Mutating a minibinder against an ArsR family regulator

The target is an ArsR family transcriptional regulator from Actinomycetes.

Target sequence: MSATSAPLHHSKAELFRTLGHPVRIRVLELLEDRPMAVRELLADIEVESSSLSQQLAVLRRADLVTSTRRGGTVEYALATDRVAELLAAGRALLNVLP

Starting binder: SSNELITPEDMEEFIKLLREVRSGLSEEEKNYFETFIAILAYALKKGKIKTKEDLLKASEELRKLSKDASEEEFAKAAIVVSDLN

Backbone model:
């Protein structure tokens, strides 16, 4: 067991289920560009604030995102480049399918 | 076991199978498929699927998903394709 492999600490089945939620995928996609606060994510994702907070908590527990307090605001970012690589690879393959 | 490497022709056939499976899925199944595709694509990028035998096994898993597949079946297929090497 490697304690340093944060995105892969959970079972692969749990990773699949974590990635298989439309709101969670959209959050991860937005965070590919830059870190974002909750209000910035809400501007792009049409869900209730409490629902987004729940999804962010799931992503944080799965070690797919990290949070950092900057002044009075909490910002979220992708935990590792591997998350971005996975999403990019998926988009590239989907783009060759109709 | 065979160590023959995947050719461009093998990949073209695999892409056709992906298209076929996708076209038969319900809207809910398409969400599971997109997650499966991300994991499969990452495995391909990381060299986890190199030989014709690897691709054949990935194709076998993909065919299991062609109708009425559950979230659990997509998850199992994703695990298999990510663990080939």
């Amino acid at each position: 067991m490697s304690a340093t492999s944060a995105p892969l600490h959970h079972s692969k089945a749990e990773l699949f289920r974590t990635l298989g939620h439309p709101v969670r995928i959209r959050v991860l996609e937005l965070l590919e560009d830059r870190p974002m606060a909750v209000r910035e994510l809400l501007a792009d994702i049409e869900v209730e604030s409490s629902s987004l907070s729940q999804q962010l908590a799931v992503l944080r527990r799965a070690d797919l995102v990290t949070s950092t307090r900057r002044g009075g605001t909490v910002e979220y970012a992708l935990a590792t480049d591997r998350v971005a690589e996975l999403l990019a690879a998926g988009r590239a393959l989907l783009n060759v399918l109709p | 076991s065979s160590n023959e490497l995947i050719t461009p022709e093998d990949m073209e056939e695999f892409i056709k199978l992906l298209r076929e499976v996708r076209s038969g899925l319900s809207e809910e199944e398409k969400n599971y498929f997109e997650t499966f595709i991300a994991i499969l694509a990452y495995a391909l990028k990381k060299g986890k699927i190199k030989t014709k035998e690897d691709l054949l096994k990935a194709s076998e898993e993909l065919r299991k998903l062609s109708k009425d597949a559950s979230e659990e079946e997509f998850a199992k297929a994703a695990i298999v394709v990510s663990d080939l090497n």

All structures and changes in binding here come from computation, not measurement.

1. Q: Binder Leu18 rests on target Leu93 and Leu97, Ala41 on target Ala89 and Leu93, and Asp83 forms a salt bridge with target Lys12. What does Leu18→Phe/Ala41→Ile/Asp83→Trp do? A: The variant is predicted to bind far worse than its parent, the starting design. No reliable complex emerges. Crowding around target Leu93 and loss of the charge pair are both plausible causes.

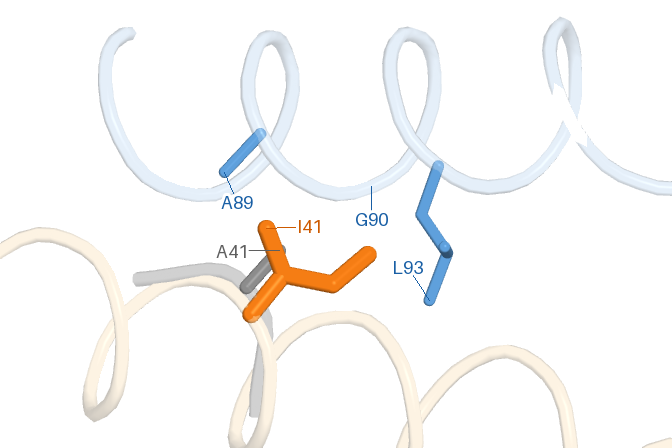
Ala41→Ile near target Ala89, Gly90 and Leu93, with the old side chain gray, the new one orange and target residues blue. In every panel, a dashed line is a polar contact in that particular model; some don't hold up in repeat predictions, and the text doesn't count them.

2. Q: What about Phe33→Leu/Thr35→Lys/Ala78→Met? Phe33 grazes target Leu97, Thr35 lies against target Phe16, Leu19 and Gly20, and Ala78 also meets Phe16. A: Predicted binding is much worse, and the binder cannot be placed with confidence. Two long side chains may overfill the space around target Phe16.

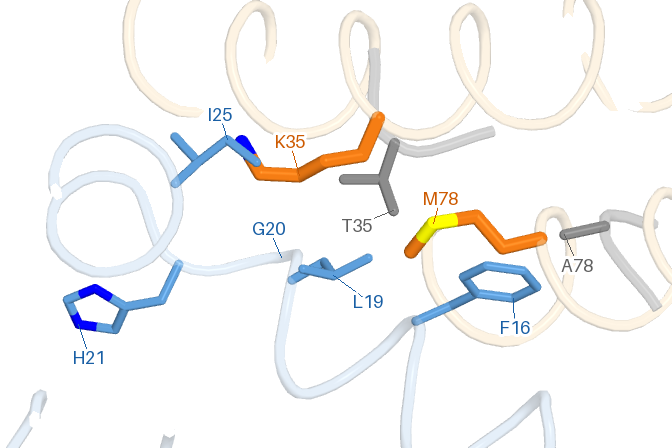
Thr35→Lys and Ala78→Met near target Phe16, Leu19 and Gly20.

3. Q: Leu18 touches target Leu93 and Leu97, while Tyr42 covers target Glu85 and Leu86. How does Leu18→Val/Tyr42→Ile fare? A: It is predicted to bind far worse, with no dependable structure to inspect. Both replacements are shorter and branch close to the backbone, which could cost reach and helix stability.

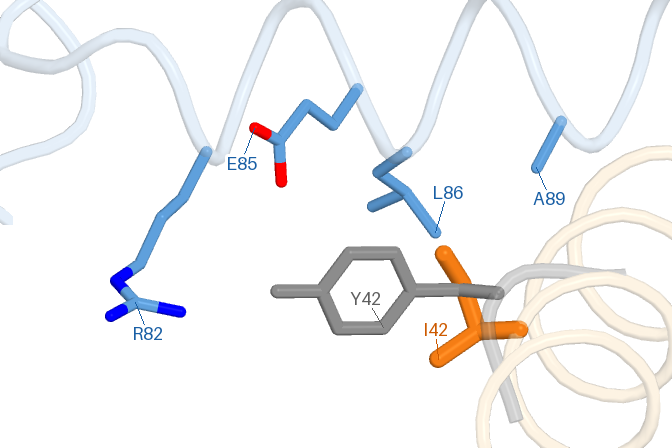
Tyr42→Ile near target Arg82, Glu85 and Leu86.

4. Q: Tyr32 brushes target Phe16, Glu71 leans on it, and Thr35 meets it along with target Leu19 and Gly20. What follows from Tyr32→Gln/Thr35→Leu/Glu71→Asp? A: The model has it binding much worse. Leu35 keeps target Phe16 and Leu19, Gln32 only skims target Gly20, and Asp71 makes no lasting contact. Binder Phe74 and Ala75 also leave Phe16, suggesting that helix 4 is displaced.

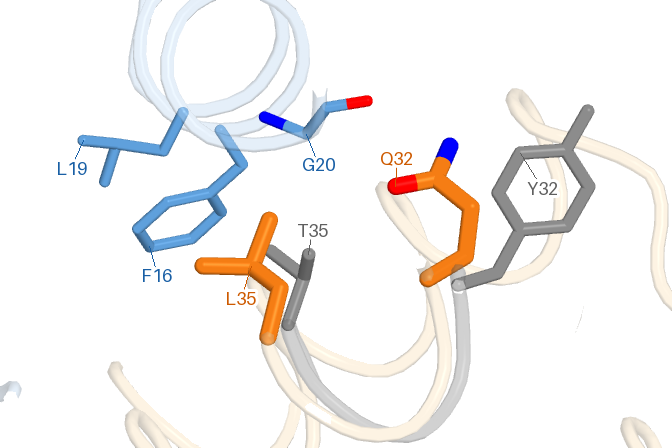
Thr35→Leu and Tyr32→Gln near target Phe16, Leu19 and Gly20.

5. Q: What happens with Ile37→Leu/Ile39→Ala, where Ile37 sits against target Leu93 and Leu94, and Ile39 against target Phe16? A: This variant is expected to bind far worse, and its position on the target is uncertain. Reshaping one hydrophobic contact while trimming another may loosen helix 2.

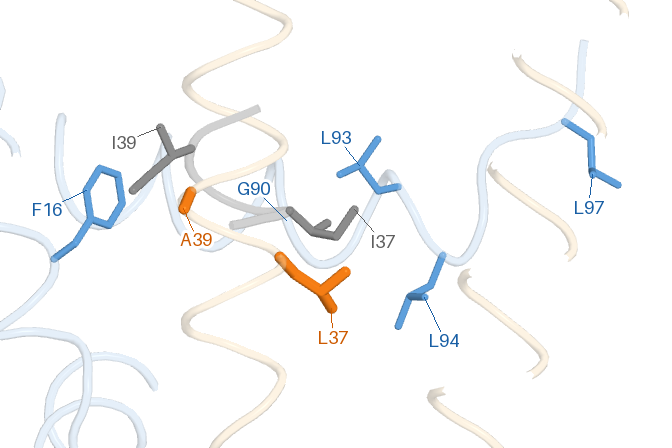
Ile37→Leu and Ile39→Ala near target Phe16, Leu93 and Leu94.

6. Q: Ala38, in helix 2, touches target Leu86. What is the effect of Ala38→Leu alone? A: It is predicted to bind better and becomes the parent. Leu38 keeps target Leu86 and reaches Gly90 too. Glycine has no side chain, so it probably leaves a hollow that leucine fills better than alanine.

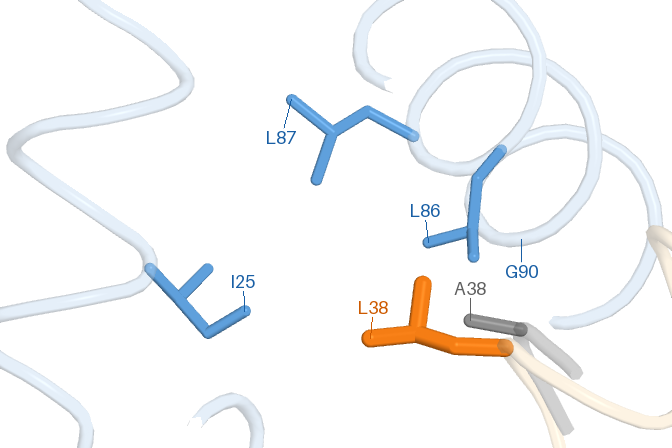
Ala38→Leu near target Ile25, Leu86, Leu87 and Gly90.

7. Q: Thr35 contacts target Phe16, Leu19 and Gly20, and Ile79 contacts target Lys12 and Ala13. What comes of Thr35→Ser/Ile79→Val? A: The pair is predicted to bind better, and both mutations carry forward. Ser35 hydrogen-bonds to the backbone of target Phe16 and still touches Leu19, while Val79 retains its partners. Binder Arg22 gains a hydrogen bond to the target's Leu97 backbone, and Ser82 meets target Lys12. The smaller residues may allow a closer fit, though neither is tested alone.

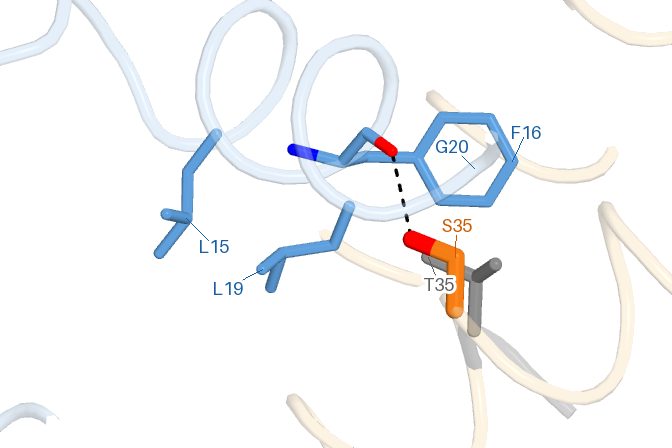
Thr35→Ser near target Leu15, Phe16, Leu19 and Gly20.

8. Q: Ala78 in helix 4 lies against target Phe16. How does Ala78→Asp change things? A: The variant is predicted to bind worse. Asp78 has no stable partner, Val79 leaves target Lys12 and Ala13, and Arg22 loses its bond to target Leu97, although contacts appear at target Pro7 and Leu8. Burying a charge against an aromatic ring is costly, which may explain the shift.

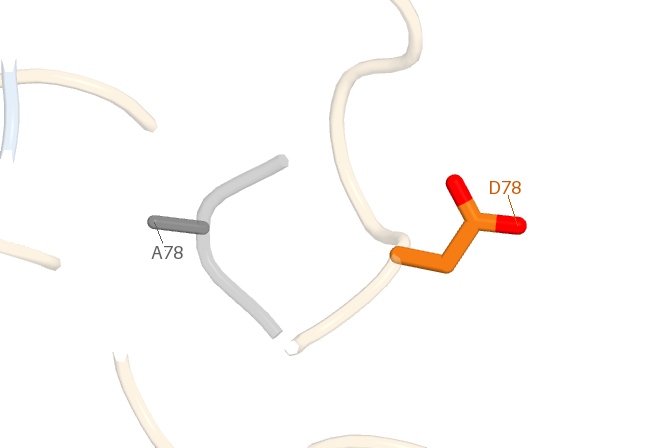
Ala78→Asp, with the old binder overlaid on the new pose and no target residue near enough to draw.

9. Q: Leu18 meets target Leu93 and Leu97, Leu38 meets target Leu19, Leu86 and Gly90, and Leu40 also meets Leu93. What does Leu18→Lys/Leu38→Ala/Leu40→Met bring? A: Modelled binding is far worse, with no trustworthy complex. The variant undoes the helpful Leu38 and brings a charge to the target's leucines, and both probably hurt.

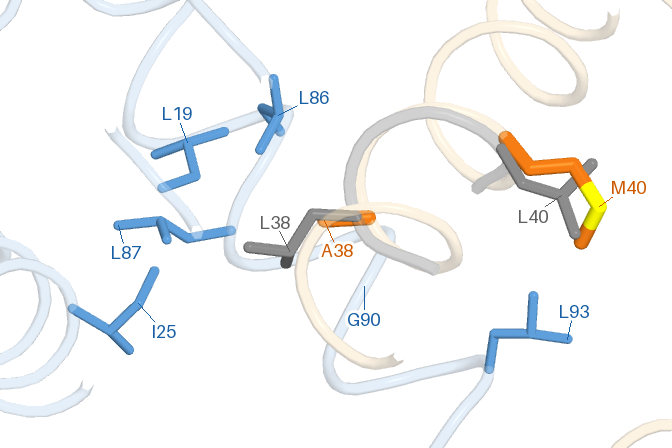
Leu38→Ala and Leu40→Met near target Leu19, Leu86, Gly90 and Leu93.

10. Q: Ile39 and Phe74 both touch target Phe16, and Ser82 touches target Lys12. How does Ile39→Tyr/Phe74→Tyr/Ser82→Gln compare? A: It is predicted to bind worse. Yet Tyr39 hydrogen-bonds to the target backbone at Lys12 and Phe16, Tyr74 keeps Phe16, and Gln82 adds target Met1. The contacts do not explain the decline.

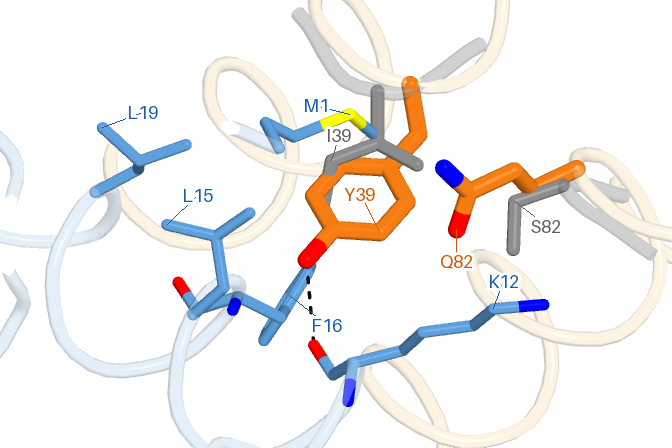
Ile39→Tyr and Ser82→Gln near target Met1, Lys12, Leu15 and Phe16.

11. Q: Ile15 rests on target Val96, Glu34 hardly reaches target Leu94, and Glu72 has no regular partner. What results from Ile15→Val/Glu34→Val/Glu72→Asp? A: This combination is predicted to bind better and is the new parent. Val15 keeps target Val96, Val34 makes no persistent contact, and Asp72 forms a salt bridge with target Arg17. That bridge is a plausible contributor, but the three effects cannot be separated.

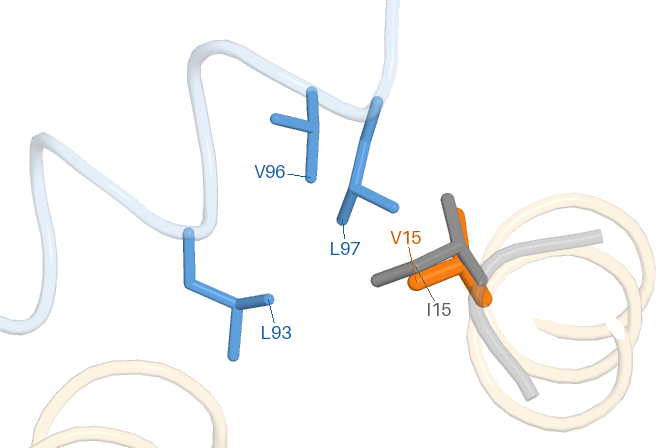
Ile15→Val near target Leu93, Val96 and Leu97.

12. Q: Arg19 hydrogen-bonds to the backbone of target Val96 and touches Leu97, Phe36 grazes target Phe16, and Ala41 faces target Ala89 and Leu93. What about Arg19→Met/Phe36→Tyr/Ala41→Trp? A: It is expected to bind much worse, and no convincing arrangement is found. Methionine cannot replace arginine's hydrogen bond, and tryptophan may be too large for position 41.

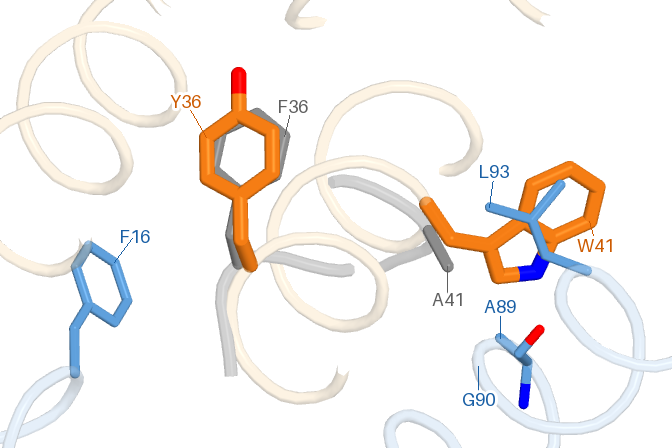
Ala41→Trp and Phe36→Tyr near target Phe16, Ala89 and Leu93.

13. Q: Ser35 bonds to the backbone of target Phe16, Ile39 touches target Leu15 and Phe16, and Asp72 pairs with target Arg17. How does Ser35→Asn/Ile39→Ala/Asp72→Ser do? A: The prediction is for far worse binding. Asn35 bonds to the target's Gly20 backbone instead, Ala39 loses Leu15, and Ser72 merely brushes Arg17. Binder Leu18 and Arg22 also lose contacts, so these changes may unsettle the whole interface.

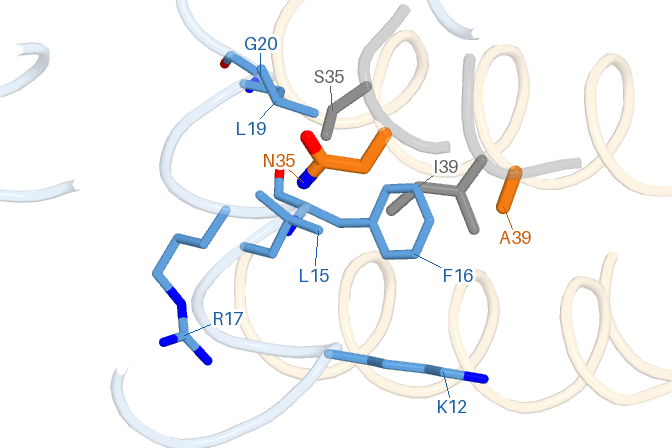
Ser35→Asn and Ile39→Ala near target Leu15, Phe16 and Gly20.

14. Q: Lys45 lies on target Ala89, and Ala75 on target Phe16. What is the outcome of Lys45→Ser/Ala75→Val? A: The variant is predicted to bind worse. Val75 adds target Ala13 and Arg17, but Ser45 scarcely reaches Ala89. Binder Tyr32 leaves target Phe16, Phe33 leaves target Leu97, and Arg22 loses its bond there. The larger valine may tilt the binder, trading old contacts for new ones.

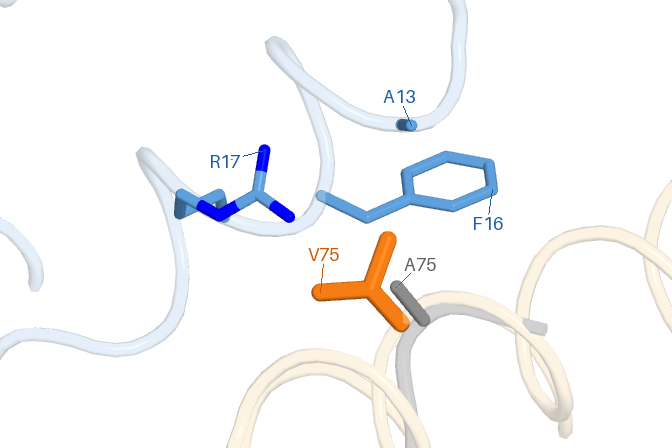
Ala75→Val near target Ala13, Phe16 and Arg17.

15. Q: In helix 2, Ser35 bonds to target Phe16, Leu38 contacts target Leu19, Leu86 and Gly90, and Tyr42 covers target Glu85 and Leu86. What does Ser35→Phe/Leu38→Met/Tyr42→Val do? A: Computed binding is much worse, without a credible docked structure. Phenylalanine lacks serine's hydroxyl and may crowd the target backbone, while valine offers less surface than tyrosine.

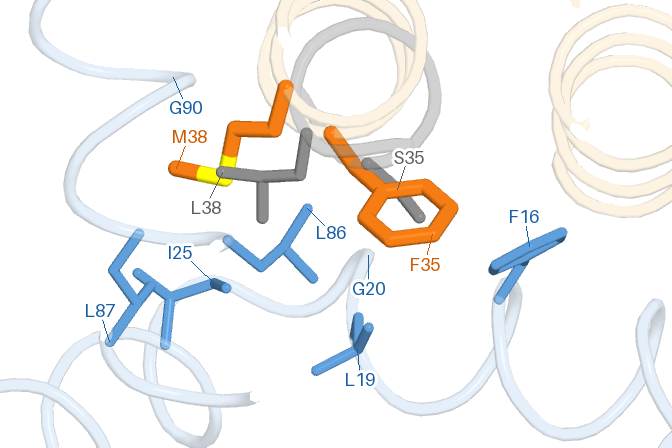
Leu38→Met and Ser35→Phe near target Phe16, Leu19, Leu86 and Gly90.

16. Q: Tyr32 and Phe74 both lie against target Phe16, and Ser82 against target Lys12. What follows from Tyr32→Glu/Phe74→Tyr/Ser82→Phe? A: It is predicted to bind far worse. Phe82 touches both Lys12 and Phe16, but Glu32 and Tyr74 lose steady contact, and binder Ile39 leaves target Leu15. The new ring may disrupt the packing around Phe16, since Tyr74 keeps its contact in variant 10.

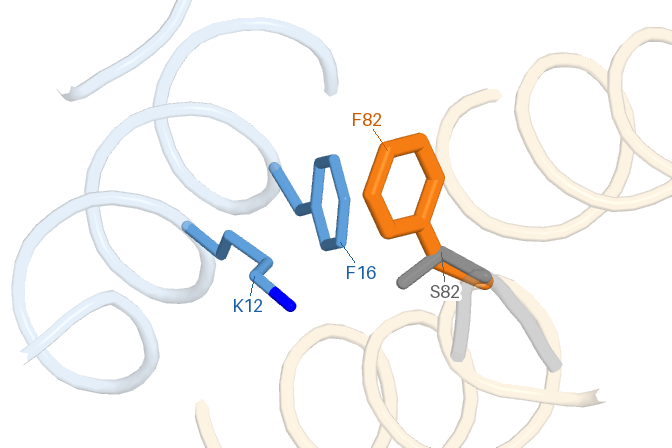
Ser82→Phe near target Lys12 and Phe16.

17. Q: Ile37 touches target Leu93 and Leu94, and Ile39 touches target Leu15 and Phe16. How does Ile37→Leu/Ile39→Gly fare? A: Much worse binding is predicted. Leu37 adds target Leu97, but binder Arg22 loses that residue and Leu18 loses target Leu93. Gly39 only grazes Phe16, and probably leaves a cavity and weakens the helix.

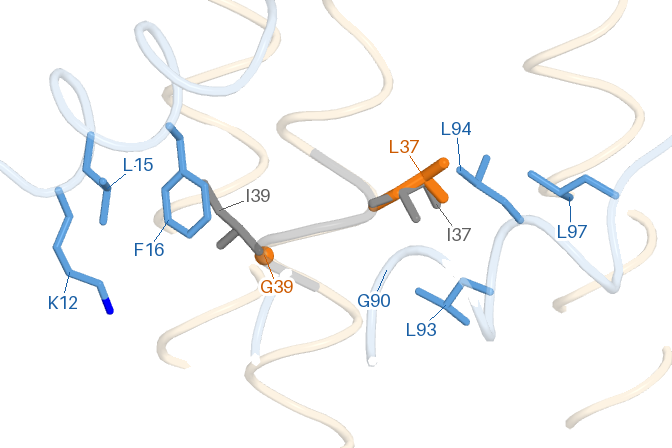
Ile37→Leu and Ile39→Gly near target Leu15, Phe16, Leu93 and Leu97.

18. Q: Arg22 hydrogen-bonds to the target backbone at Leu97 and Pro98, Ile37 meets target Leu93 and Leu94, and Ala78 meets target Phe16. What about Arg22→Tyr/Ile37→Leu/Ala78→Ser? A: The variant is expected to bind far worse. Tyr22 touches both partners without bonding, Leu37 again adds Leu97, and Ser78 keeps Phe16. Binder Arg19 slips off target Leu97, and Leu38 off target Leu19. The lost hydrogen bonds may matter, though every Leu37 variant fares poorly.

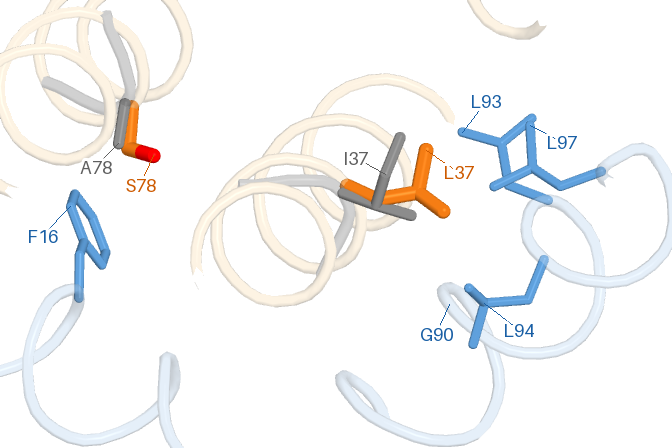
Ile37→Leu and Ala78→Ser near target Phe16, Leu93, Leu94 and Leu97.

19. Q: Ser35 bonds to target Phe16, Val79 touches target Lys12 and Ala13, and Ser82 also touches Lys12. What comes of Ser35→Gly/Val79→Ala/Ser82→Phe? A: It is predicted to bind much worse. Gly35 loses the hydrogen bond and most of its packing, Ala79 moves to target His9, and Phe82 keeps Lys12. Binder Arg22 and Phe33 lose contacts with target Leu97. Positions 35 and 79 have probably become too small to hold their places.

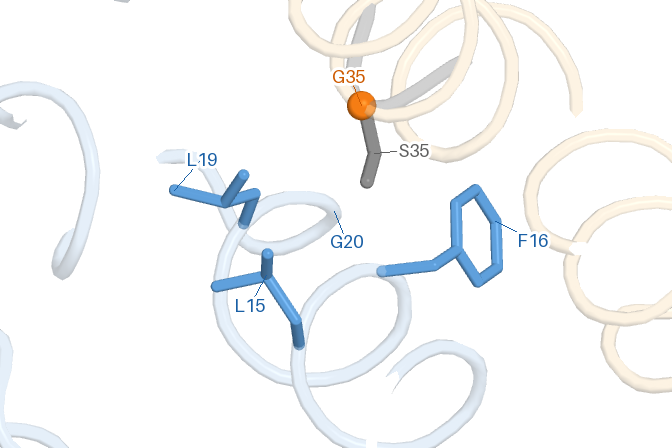
Ser35→Gly near target Leu15, Phe16, Leu19 and Gly20.

The best design overall is variant 11, which carries Ile15→Val/Glu34→Val/Thr35→Ser/Ala38→Leu/Glu72→Asp/Ile79→Val. It is predicted to bind far better than the starting design, with a confidently modelled interface.

Final binder: SSNELITPEDMEEFVKLLREVRSGLSEEEKNYFVSFILILAYALKKGKIKTKEDLLKASEELRKLSKDASEDEFAKAAVVVSDLN

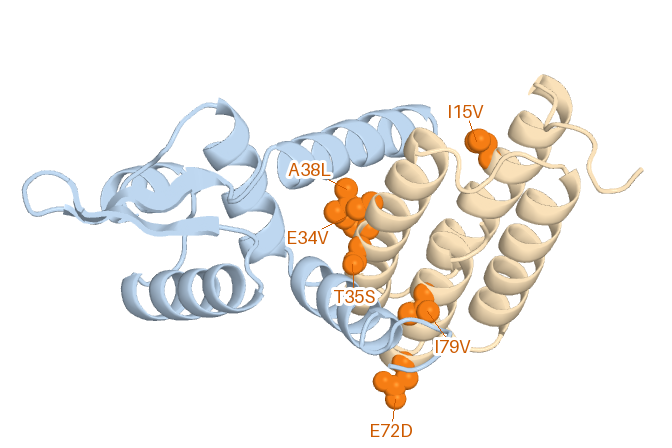
The final complex, with the target pale blue, the binder pale orange and side chains that differ from the start as orange spheres.

The predictions favor a binder that covers two hydrophobic areas of this target. Around target Phe16, they favor Ile39, aromatic Tyr32 and Phe74, small alanines at 75 and 78, and Ser35, whose compact side chain can bond to the target backbone. Along the target stretch from Leu86 to Leu97, they favor Leu18, Ile37, Leu38, Leu40 and Tyr42, with a small Ala41.

At the edges, the favored design has Arg19 and Arg22 bonding to the backbone of the target's tail. Its Glu71 and Asp72 pair with target Arg17, Asp83 with target Lys12, and Lys46 with target Glu85.

The predictions disfavor bulk at binder positions 35, 41 and 82, charge at 18 or 78, and shrinking Ile39 or Tyr42. Only Leu38's benefit and Asp78's cost are isolated, so the other preferences are inferred from combined mutations and modelled contacts. Extra contacts alone do not ensure better predicted binding, especially when they displace existing ones around target Phe16 and Leu97.